Designing a minibinder against a Chloroflexota hydrolase

The target is an MBL fold metallo-hydrolase from a Chloroflexota bacterium, possibly just one domain of it.

Target sequence: MAVIHSDGLEIRKIRIGSFDNCCYVLVCPDTGESVIVDTPAEPEKILAEAEGTKVVGILMTHCHMDHILGHKVVKEATGAPVWVHPSEADILPLAPEHEFQHEGQVTFGSITLRTIHVPGHTTGGTSLLWRDHLFSGDVLFPNGPGRTTSPENFQQLVEMLGQRIFTLPEDVKVHPGHGEDTVMGREKDQFADFSKRSHKPDLCGNVLWRDA

Starting binder, 93 residues: SLRRRQELEIVRQMKERAAEMRAGAKTDRQREIIDKMEALLDELERMIRNGAKPVAVYRQVFEIVVAALEEGDFEQEALDKLLAIIWKAQDLQ

Computed backbone of the complex, before any changes:
Amino acid sequence: MAVIHSDGLEIRKIRIGSFDNCCYVLVCPDTGESVIVDTPAEPEKILAEAEGTKVVGILMTHCHMDHILGHKVVKEATGAPVWVHPSEADILPLAPEHEFQHEGQVTFGSITLRTIHVPGHTTGGTSLLWRDHLFSGDVLFPNGPGRTTSPENFQQLVEMLGQRIFTLPEDVKVHPGHGEDTVMGREKDQFADFSKRSHKPDLCGNVLWRDA
Amino acid sequence: SLRRRQELEIVRQMKERAAEMRAGAKTDRQREIIDKMEALLDELERMIRNGAKPVAVYRQVFEIVVAALEEGDFEQEALDKLLAIIWKAQDLQ
Repeated sequence: MAVIHSDGLEIRKIRIGSFDNCCYVLVCPDTGESVIVDTPAEPEKILAEAEGTKVVGILMTHCHMDHILGHKVVKEATGAPVWVHPSEADILPLAPEHEFQHEGQVTFGSITLRTIHVPGHTTGGTSLLWRDHLFSGDVLFPNGPGRTTSPENFQQLVEMLGQRIFTLPEDVKVHPGHGEDTVMGREKDQFADFSKRSHKPDLCGNVLWRDA
Repeated sequence: SLRRRQELEIVRQMKERAAEMRAGAKTDRQREIIDKMEALLDELERMIRNGAKPVAVYRQVFEIVVAALEEGDFEQEALDKLLAIIWKAQDLQ
């Protein structure tokens, strides 16, 4: 676990499991209330990092199976309500209480997260924004978007990133569902280069902006 | 339908990987894990042919594979092949 930010919101980044998942404990410093973002394997480590806080929400960016391996354990241990996009609710082992909307909000303590629907990697992928911090789930990583399984899904993801994510300020920090962080301005610059080139109509999979 | 045929092909590929793992199995624990997996794959096939939503059964297969990976019950390469197929299956949902 690493505390990657502490001014106005404490952001605890946890890298765990066989798939190098990132999940986050977001703590309101004013109230001690927290939310957990994604519930991958090794839920005991997630719960240990939330210890001492009052967990008031579990926010699922998407429900690929690696991000839900610890879901039942975390939900049962915390008793906290679950938020997910409605298109992915059936995947969870326990029924969620709340549904994300595009341009919705989640509030805990003095913290408000803006919810942004970004389909393409999954149907219900939802990124969470607090000031200059974006919890992107698996829609955006260093050097490229999330994996897609069809050209149609790739085209959708690229369109949604352009419309809904790459409109954000260049100094926004990106905290993805796997691996290392990136910065919006860096990804925007690479995306601009990608967008200037013609691409094959069957492009999908694991795409890097500069290699495509 | 094309979607149903794609899903059945995915289940066939998972069954093929399970059969390869059974052929290499050396312990009763390994055989027990494969027995559970193959039973779930048969259930998946039945659900897909009948137009039922198989997501809960895919999750159960995934959990077996992850537990096997964490306990070292099988070679990493064999489990990685199954995981790749399961990811493809979920993306068709």

The site combines the target's hydrophobic Phe19, Met65, Leu69 and Ile91 with polar neighbours such as His64 and Asp66. Binder helices 3 and 4 face it. All structures and outcomes here are computed, with no affinity measured. Each trial mutates the parent, the best design so far. Mutations are always the binder's, and target residues are marked as such.

What do Ala56Glu, Phe62Tyr and Gln90Asp do? Ala56 has no steady contact, Phe62 lies against target Phe19, Met65, Asp66 and Leu69, and Gln90 hydrogen-bonds to the backbone of target Cys63 and Met65.

Prediction: The variant is a much poorer predicted binder. It has no reliable pose, so contacts cannot explain why.

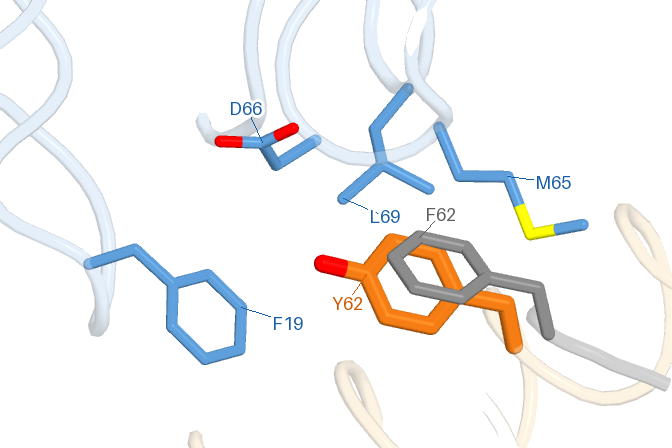
Phe62Tyr beside target Phe19, Met65, Asp66 and Leu69, with the old side chain gray, the new orange and the target blue. Throughout, dashed lines are the polar contacts of just the one model drawn; only those that persist from model to model count as bonds in the text.

What if Arg59His accompanies Phe62Tyr and Gln90Asp instead? Arg59 touches target Met65, Pro93 and the Ile91 backbone, while Phe62 and Gln90 both meet target Met65.

Prediction: This too is a far poorer predicted binder, with no dependable placement.

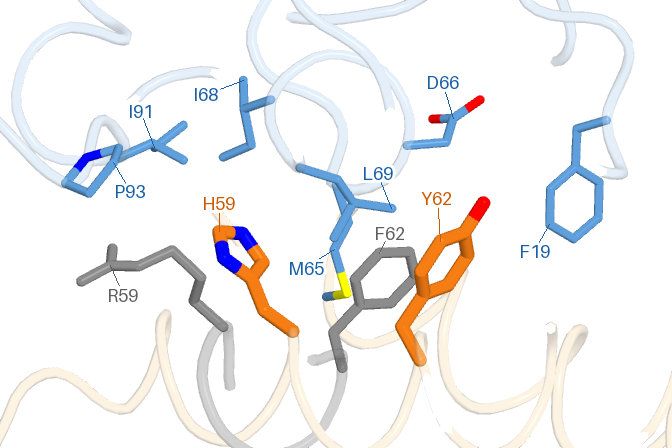
Phe62Tyr and Arg59His near target Phe19, Met65, Ile91 and Pro93.

How do Arg59His and Gln90Asp fare with Trp87Gln? Arg59 and Gln90 hydrogen-bond to target backbone, and Trp87 rests against target Phe19 and His64.

Prediction: This is a better predicted binder and becomes the parent. His59 touches target Met65, Ile68 and Ile91, and Gln87 reaches target Arg147. Asp90 keeps the bond to the target's Met65 backbone, despite the like charge of target Asp66 nearby. Tyr58 and Ile86 also gain contact with target Met65, so smaller side chains may let the helices settle around it.

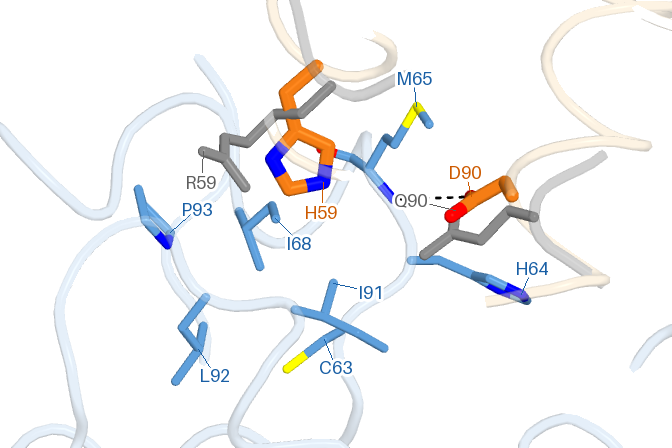
Gln90Asp and Arg59His near target His64, Met65, Ile68 and Ile91.

What about Asp35Ser with Phe62Tyr? Asp35, in helix 2, has no steady contact, while Phe62 sits between target Phe19 and Met65.

Prediction: A much poorer predicted binder results, and its uncertain pose offers no explanation.

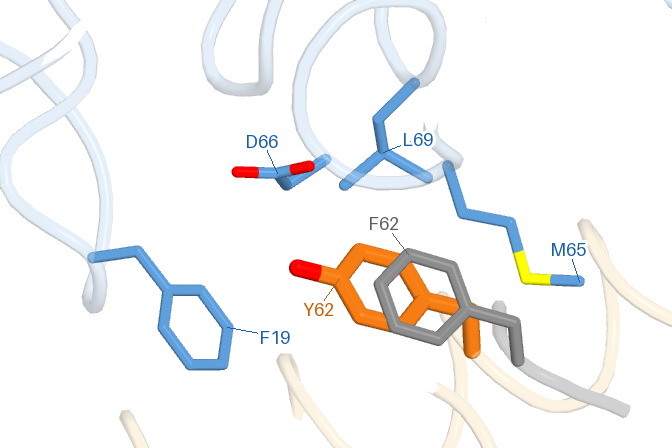
Phe62Tyr beside target Phe19, Met65, Asp66 and Leu69.

How do Ile34Val, Lys36Glu and Phe62Tyr compare? Of the old residues, only Phe62 steadily meets the target, on its hydrophobic patch.

Prediction: They give a far poorer predicted binder that cannot be reliably placed.

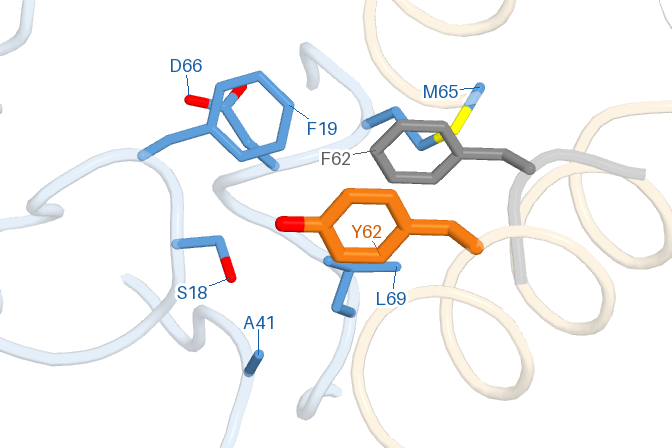
Phe62Tyr with target Ser18, Phe19, Met65 and Leu69.

And Phe62Tyr with Glu70Asn? Phe62 covers that same patch, and Glu70 grazes target Ser18.

Prediction: This is a much poorer predicted binder, again without a trustworthy pose.

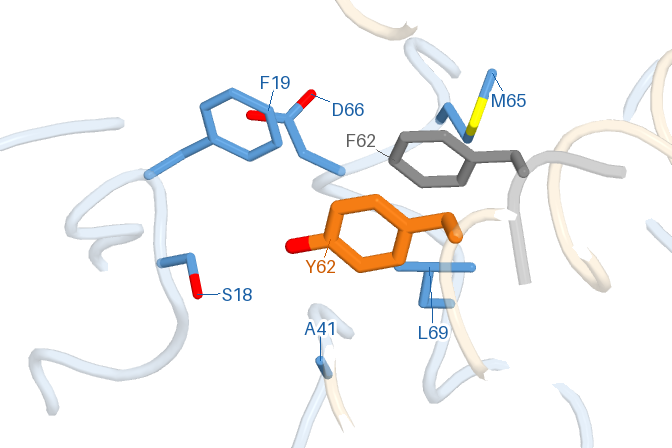
Phe62Tyr amid target Phe19, Ala41, Met65 and Leu69.

And Phe62Tyr with Asp73Asn? Phe62 touches target Phe19, Met65, Asp66 and Leu69, while Asp73, in a loop, has no steady partner.

Prediction: The pair makes a far better predicted binder and the new parent. The pose shifts. Tyr62 lies against target Met65, Ile68, Leu69 and Pro93 and hydrogen-bonds to the backbone of target Ile68 and Leu69. Tyr58 gains bonds to the backbone of target Cys63 and Met65, while Lys53 loses its salt bridge to target Asp90.

Tyrosine seems to suit this pose, offering a ring for the hydrophobic surface and a hydroxyl for the backbone. Yet it accompanied every earlier loss, so it cannot take sole credit. Asn73 makes no steady contact, leaving its role unexplained.

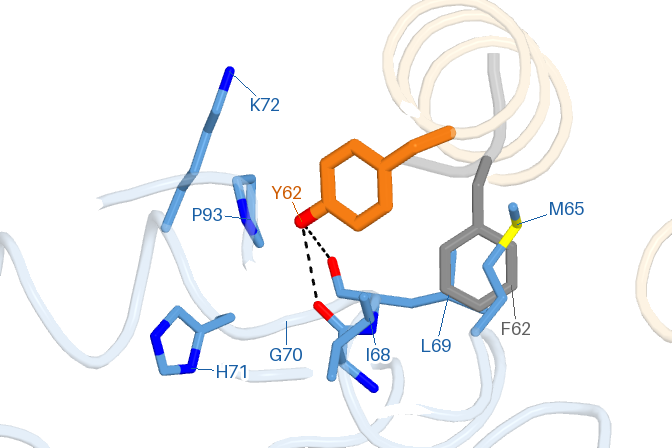
Phe62Tyr with target Met65, Ile68, Leu69 and Pro93.

What follows from Val61Ala, Glu63Gln and Leu69Asp? Val61 touches target Met65, Glu63 forms a salt bridge with target Lys72, and binder Leu69 meets target Phe19 and Leu69.

Prediction: The result is a far poorer predicted binder with no settled pose. Lost hydrophobic cover and a lost charge pair are both plausible causes.

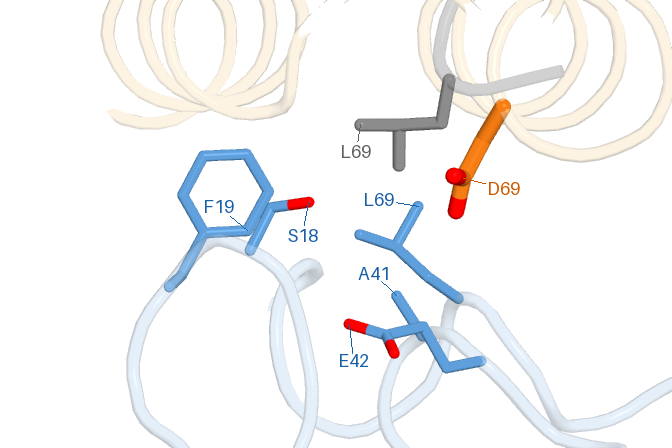
Leu69Asp near target Ser18, Phe19 and Leu69.

What do Tyr58Met and Leu79His change? Tyr58 bonds to target backbone and touches target Met65 and Ile91, while Leu79 rests on target Ser18 and Phe19.

Prediction: This is a poorer predicted binder. Met58 only brushes target Met65, and His79 only brushes target Ser18. A few contacts appear elsewhere, but probably do not make up for the tyrosine's hydrogen bonds and the leucine's packing.

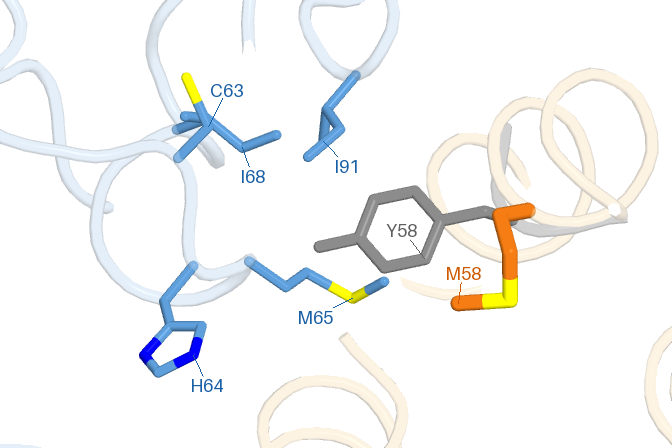
Tyr58Met beside target Cys63, Met65 and Ile91.

How about Leu82Met, Leu83Phe and Asp90Thr? Both leucines touch target Phe19, and binder Asp90 meets target His64 and the Met65 backbone.

Prediction: They yield a much poorer predicted binder, with no credible pose. Staying hydrophobic at 82 and 83 is not enough in this combination.

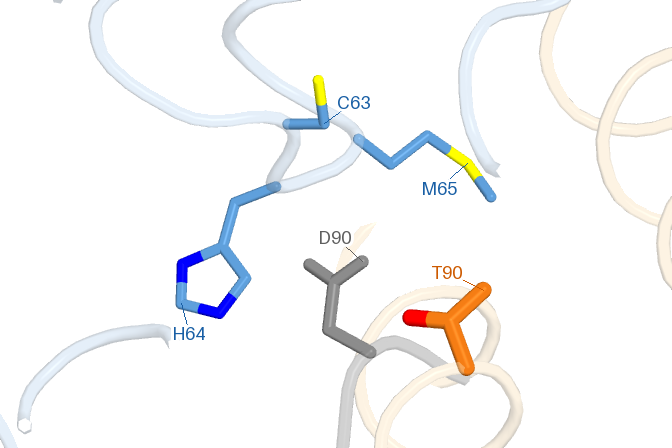
Asp90Thr near target Cys63, His64 and Met65.

What happens with Glu63Ala and Leu69Trp? Glu63 pairs with target Lys72, and binder Leu69 nestles against target Phe19 and Leu69.

Prediction: The design is a far poorer predicted binder, and its placement is uncertain. Alanine cannot form the salt bridge, and tryptophan may be too bulky.

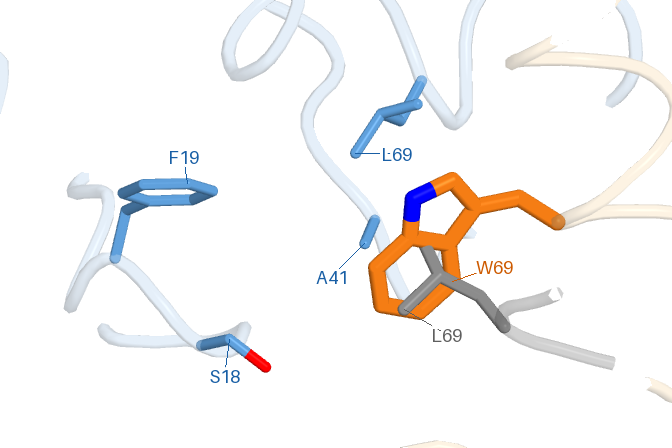
Leu69Trp near target Phe19, Ala41 and Leu69.

What of Glu63Trp, Leu82Arg and Asp90Gln? The old residues meet target Lys72, Phe19 and His64, respectively.

Prediction: A much poorer predicted binder emerges, in a shifted pose. Trp63 touches target Lys72 and Pro93 without a salt bridge, Arg82 has no steady contact, and Gln90 grazes target Ile91. Tyr62 loses its bond to target Leu69, and Asp91 its salt bridge to target Arg147, suggesting that the damage spreads beyond the mutated positions.

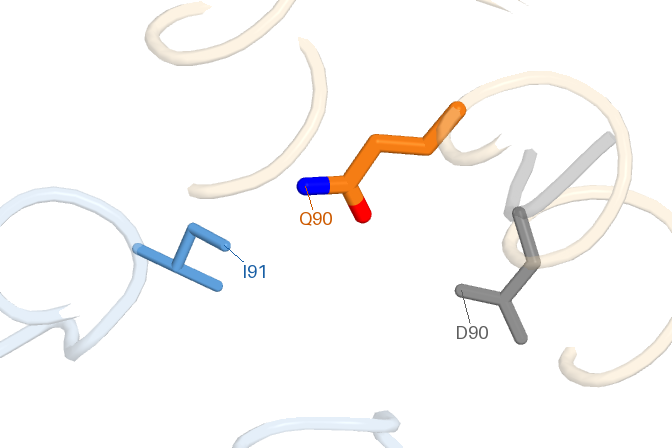
Asp90Gln with target Ile91.

How do Tyr58Phe, Asp90Glu and Asp91Pro fare? Tyr58 and binder Asp90 bond to the target's Met65 backbone, and Asp91 pairs with target Arg147.

Prediction: This is a far poorer predicted binder, lacking a reliable pose. Phenylalanine has no hydroxyl, and proline removes a charge and may disrupt helix 4, so the cause could be shared.

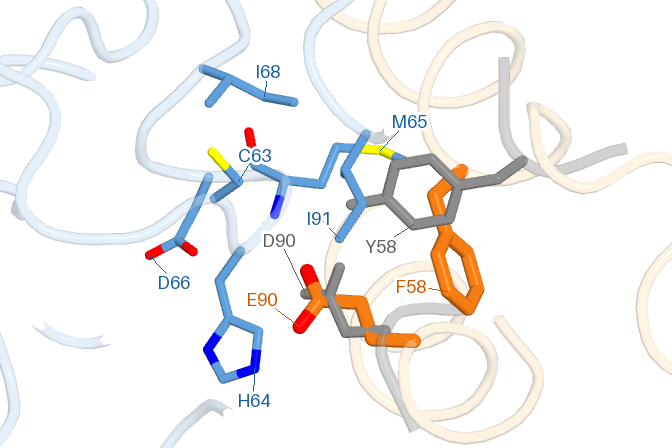
Tyr58Phe and Asp90Glu near target Cys63, His64, Met65 and Asp66.

What do Tyr62Lys and Glu63Gly do? Tyr62 bonds to the backbone of target Ile68 and Leu69, and Glu63 pairs with target Lys72.

Prediction: They make a much poorer predicted binder with no clear placement. Losing the ring and the acid probably removes neighbouring anchors, and glycine may loosen helix 3.

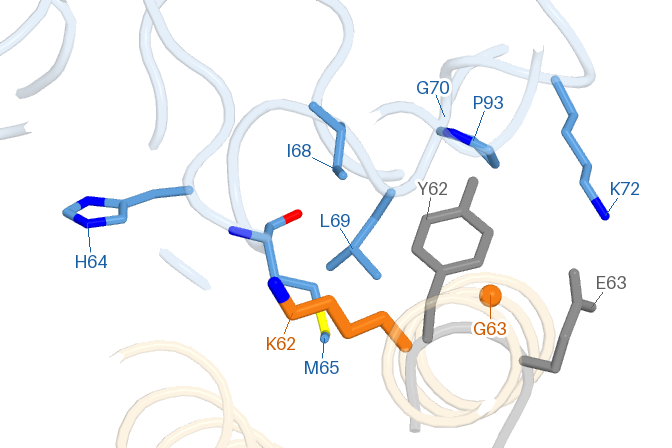
Tyr62Lys and Glu63Gly near target Ile68, Leu69 and Lys72.

What about Ala89Leu, Asp90Gln and Gln93Trp? Ala89 grazes target Met65, binder Asp90 bonds to that residue's backbone, and Gln93 brushes target Ile91.

Prediction: The variant is a poorer predicted binder. Leu89 has no steady contact, Gln90 keeps the bond without the like charge near target Asp66, and Trp93 rests on target Ile91. These contacts do not explain the decline.

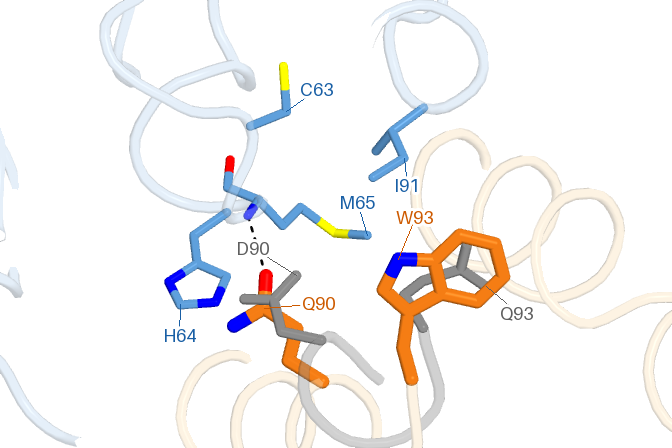
Asp90Gln and Gln93Trp near target His64, Met65 and Ile91.

How do Leu83Tyr, Ile86Tyr and Gln87Asp compare? Leu83 touches target Phe19, Ile86 touches target Phe19 and Met65, and Gln87 grazes target Arg147.

Prediction: This is a far poorer predicted binder. Both tyrosines keep the old partners, Tyr86 adds target Asp66, and Asp87 forms a salt bridge with target Arg147. The contacts look no worse, though the larger rings may crowd the interface.

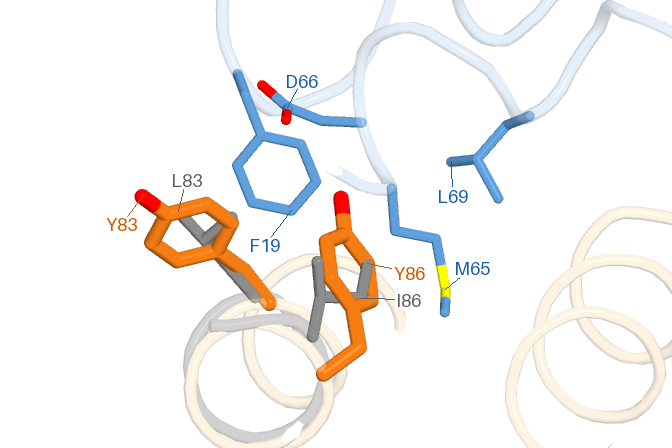
Ile86Tyr and Leu83Tyr beside target Phe19, Met65 and Asp66.

What follows from Tyr62Asp and Ala89Leu? Tyr62 lies against target Met65, Ile68, Leu69 and Pro93, while Ala89 skims target Met65.

Prediction: The outcome is a much poorer predicted binder without a dependable pose. A short, charged side chain probably suits this hydrophobic spot badly.

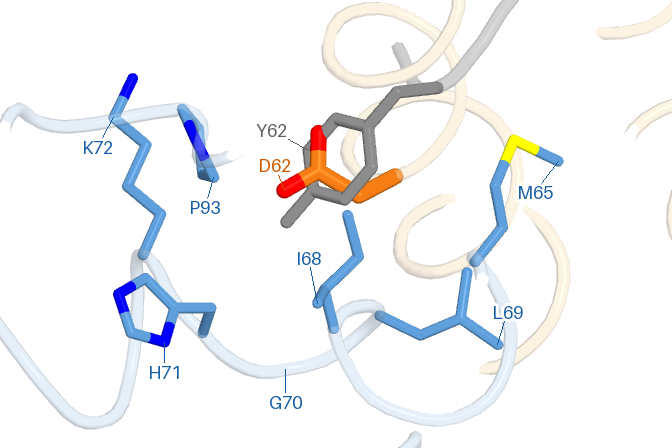
Tyr62Asp near target Met65, Ile68, Leu69 and Pro93.

What happens with Val55Arg, Phe74Leu and Leu82Tyr? Val55 touches target Asp90, Phe74 has no steady contact, and Leu82 meets target Phe19.

Prediction: They give a far poorer predicted binder. Although arginine could in principle pair with target Asp90, no reliable pose emerges to show it.

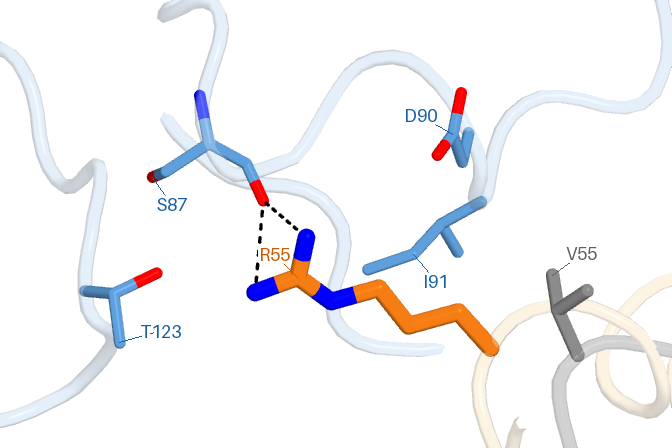
Val55Arg near target Ser87, Asp90 and Ile91.

The best design overall carries Arg59His, Phe62Tyr, Asp73Asn, Trp87Gln and Gln90Asp. It is a far better predicted binder than the start, with a confidently modelled interface.

Final sequence: SLRRRQELEIVRQMKERAAEMRAGAKTDRQREIIDKMEALLDELERMIRNGAKPVAVYHQVYEIVVAALEEGNFEQEALDKLLAIIQKADDLQ

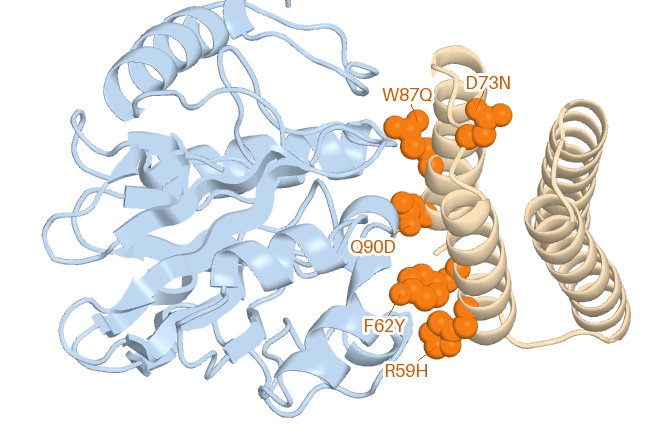
The final complex, with the target pale blue, the binder pale orange and side chains that differ from the start as orange spheres.

What does this target want from a binder? Mutations were always tried in groups, so preferences at single positions are inferences. The predictions favor tyrosines at binder positions 58 and 62, which cover target Met65 and hydrogen-bond to nearby backbone. They favor aliphatic side chains around target Phe19, Met65 and Leu69, supplied by binder Val61, Val65, Leu69, Leu79, Leu82, Leu83 and Ile86. At the rim, they favor acids at 63 and 91 facing target Lys72 and Arg147, with His59 and binder Asp90 bonding to target backbone.

The predictions disfavor combinations that put charges or bulkier rings into the aliphatic patch, remove either tyrosine or give up those salt bridges. Keep Tyr62 together with Asn73, the only pairing in which it improved predicted binding.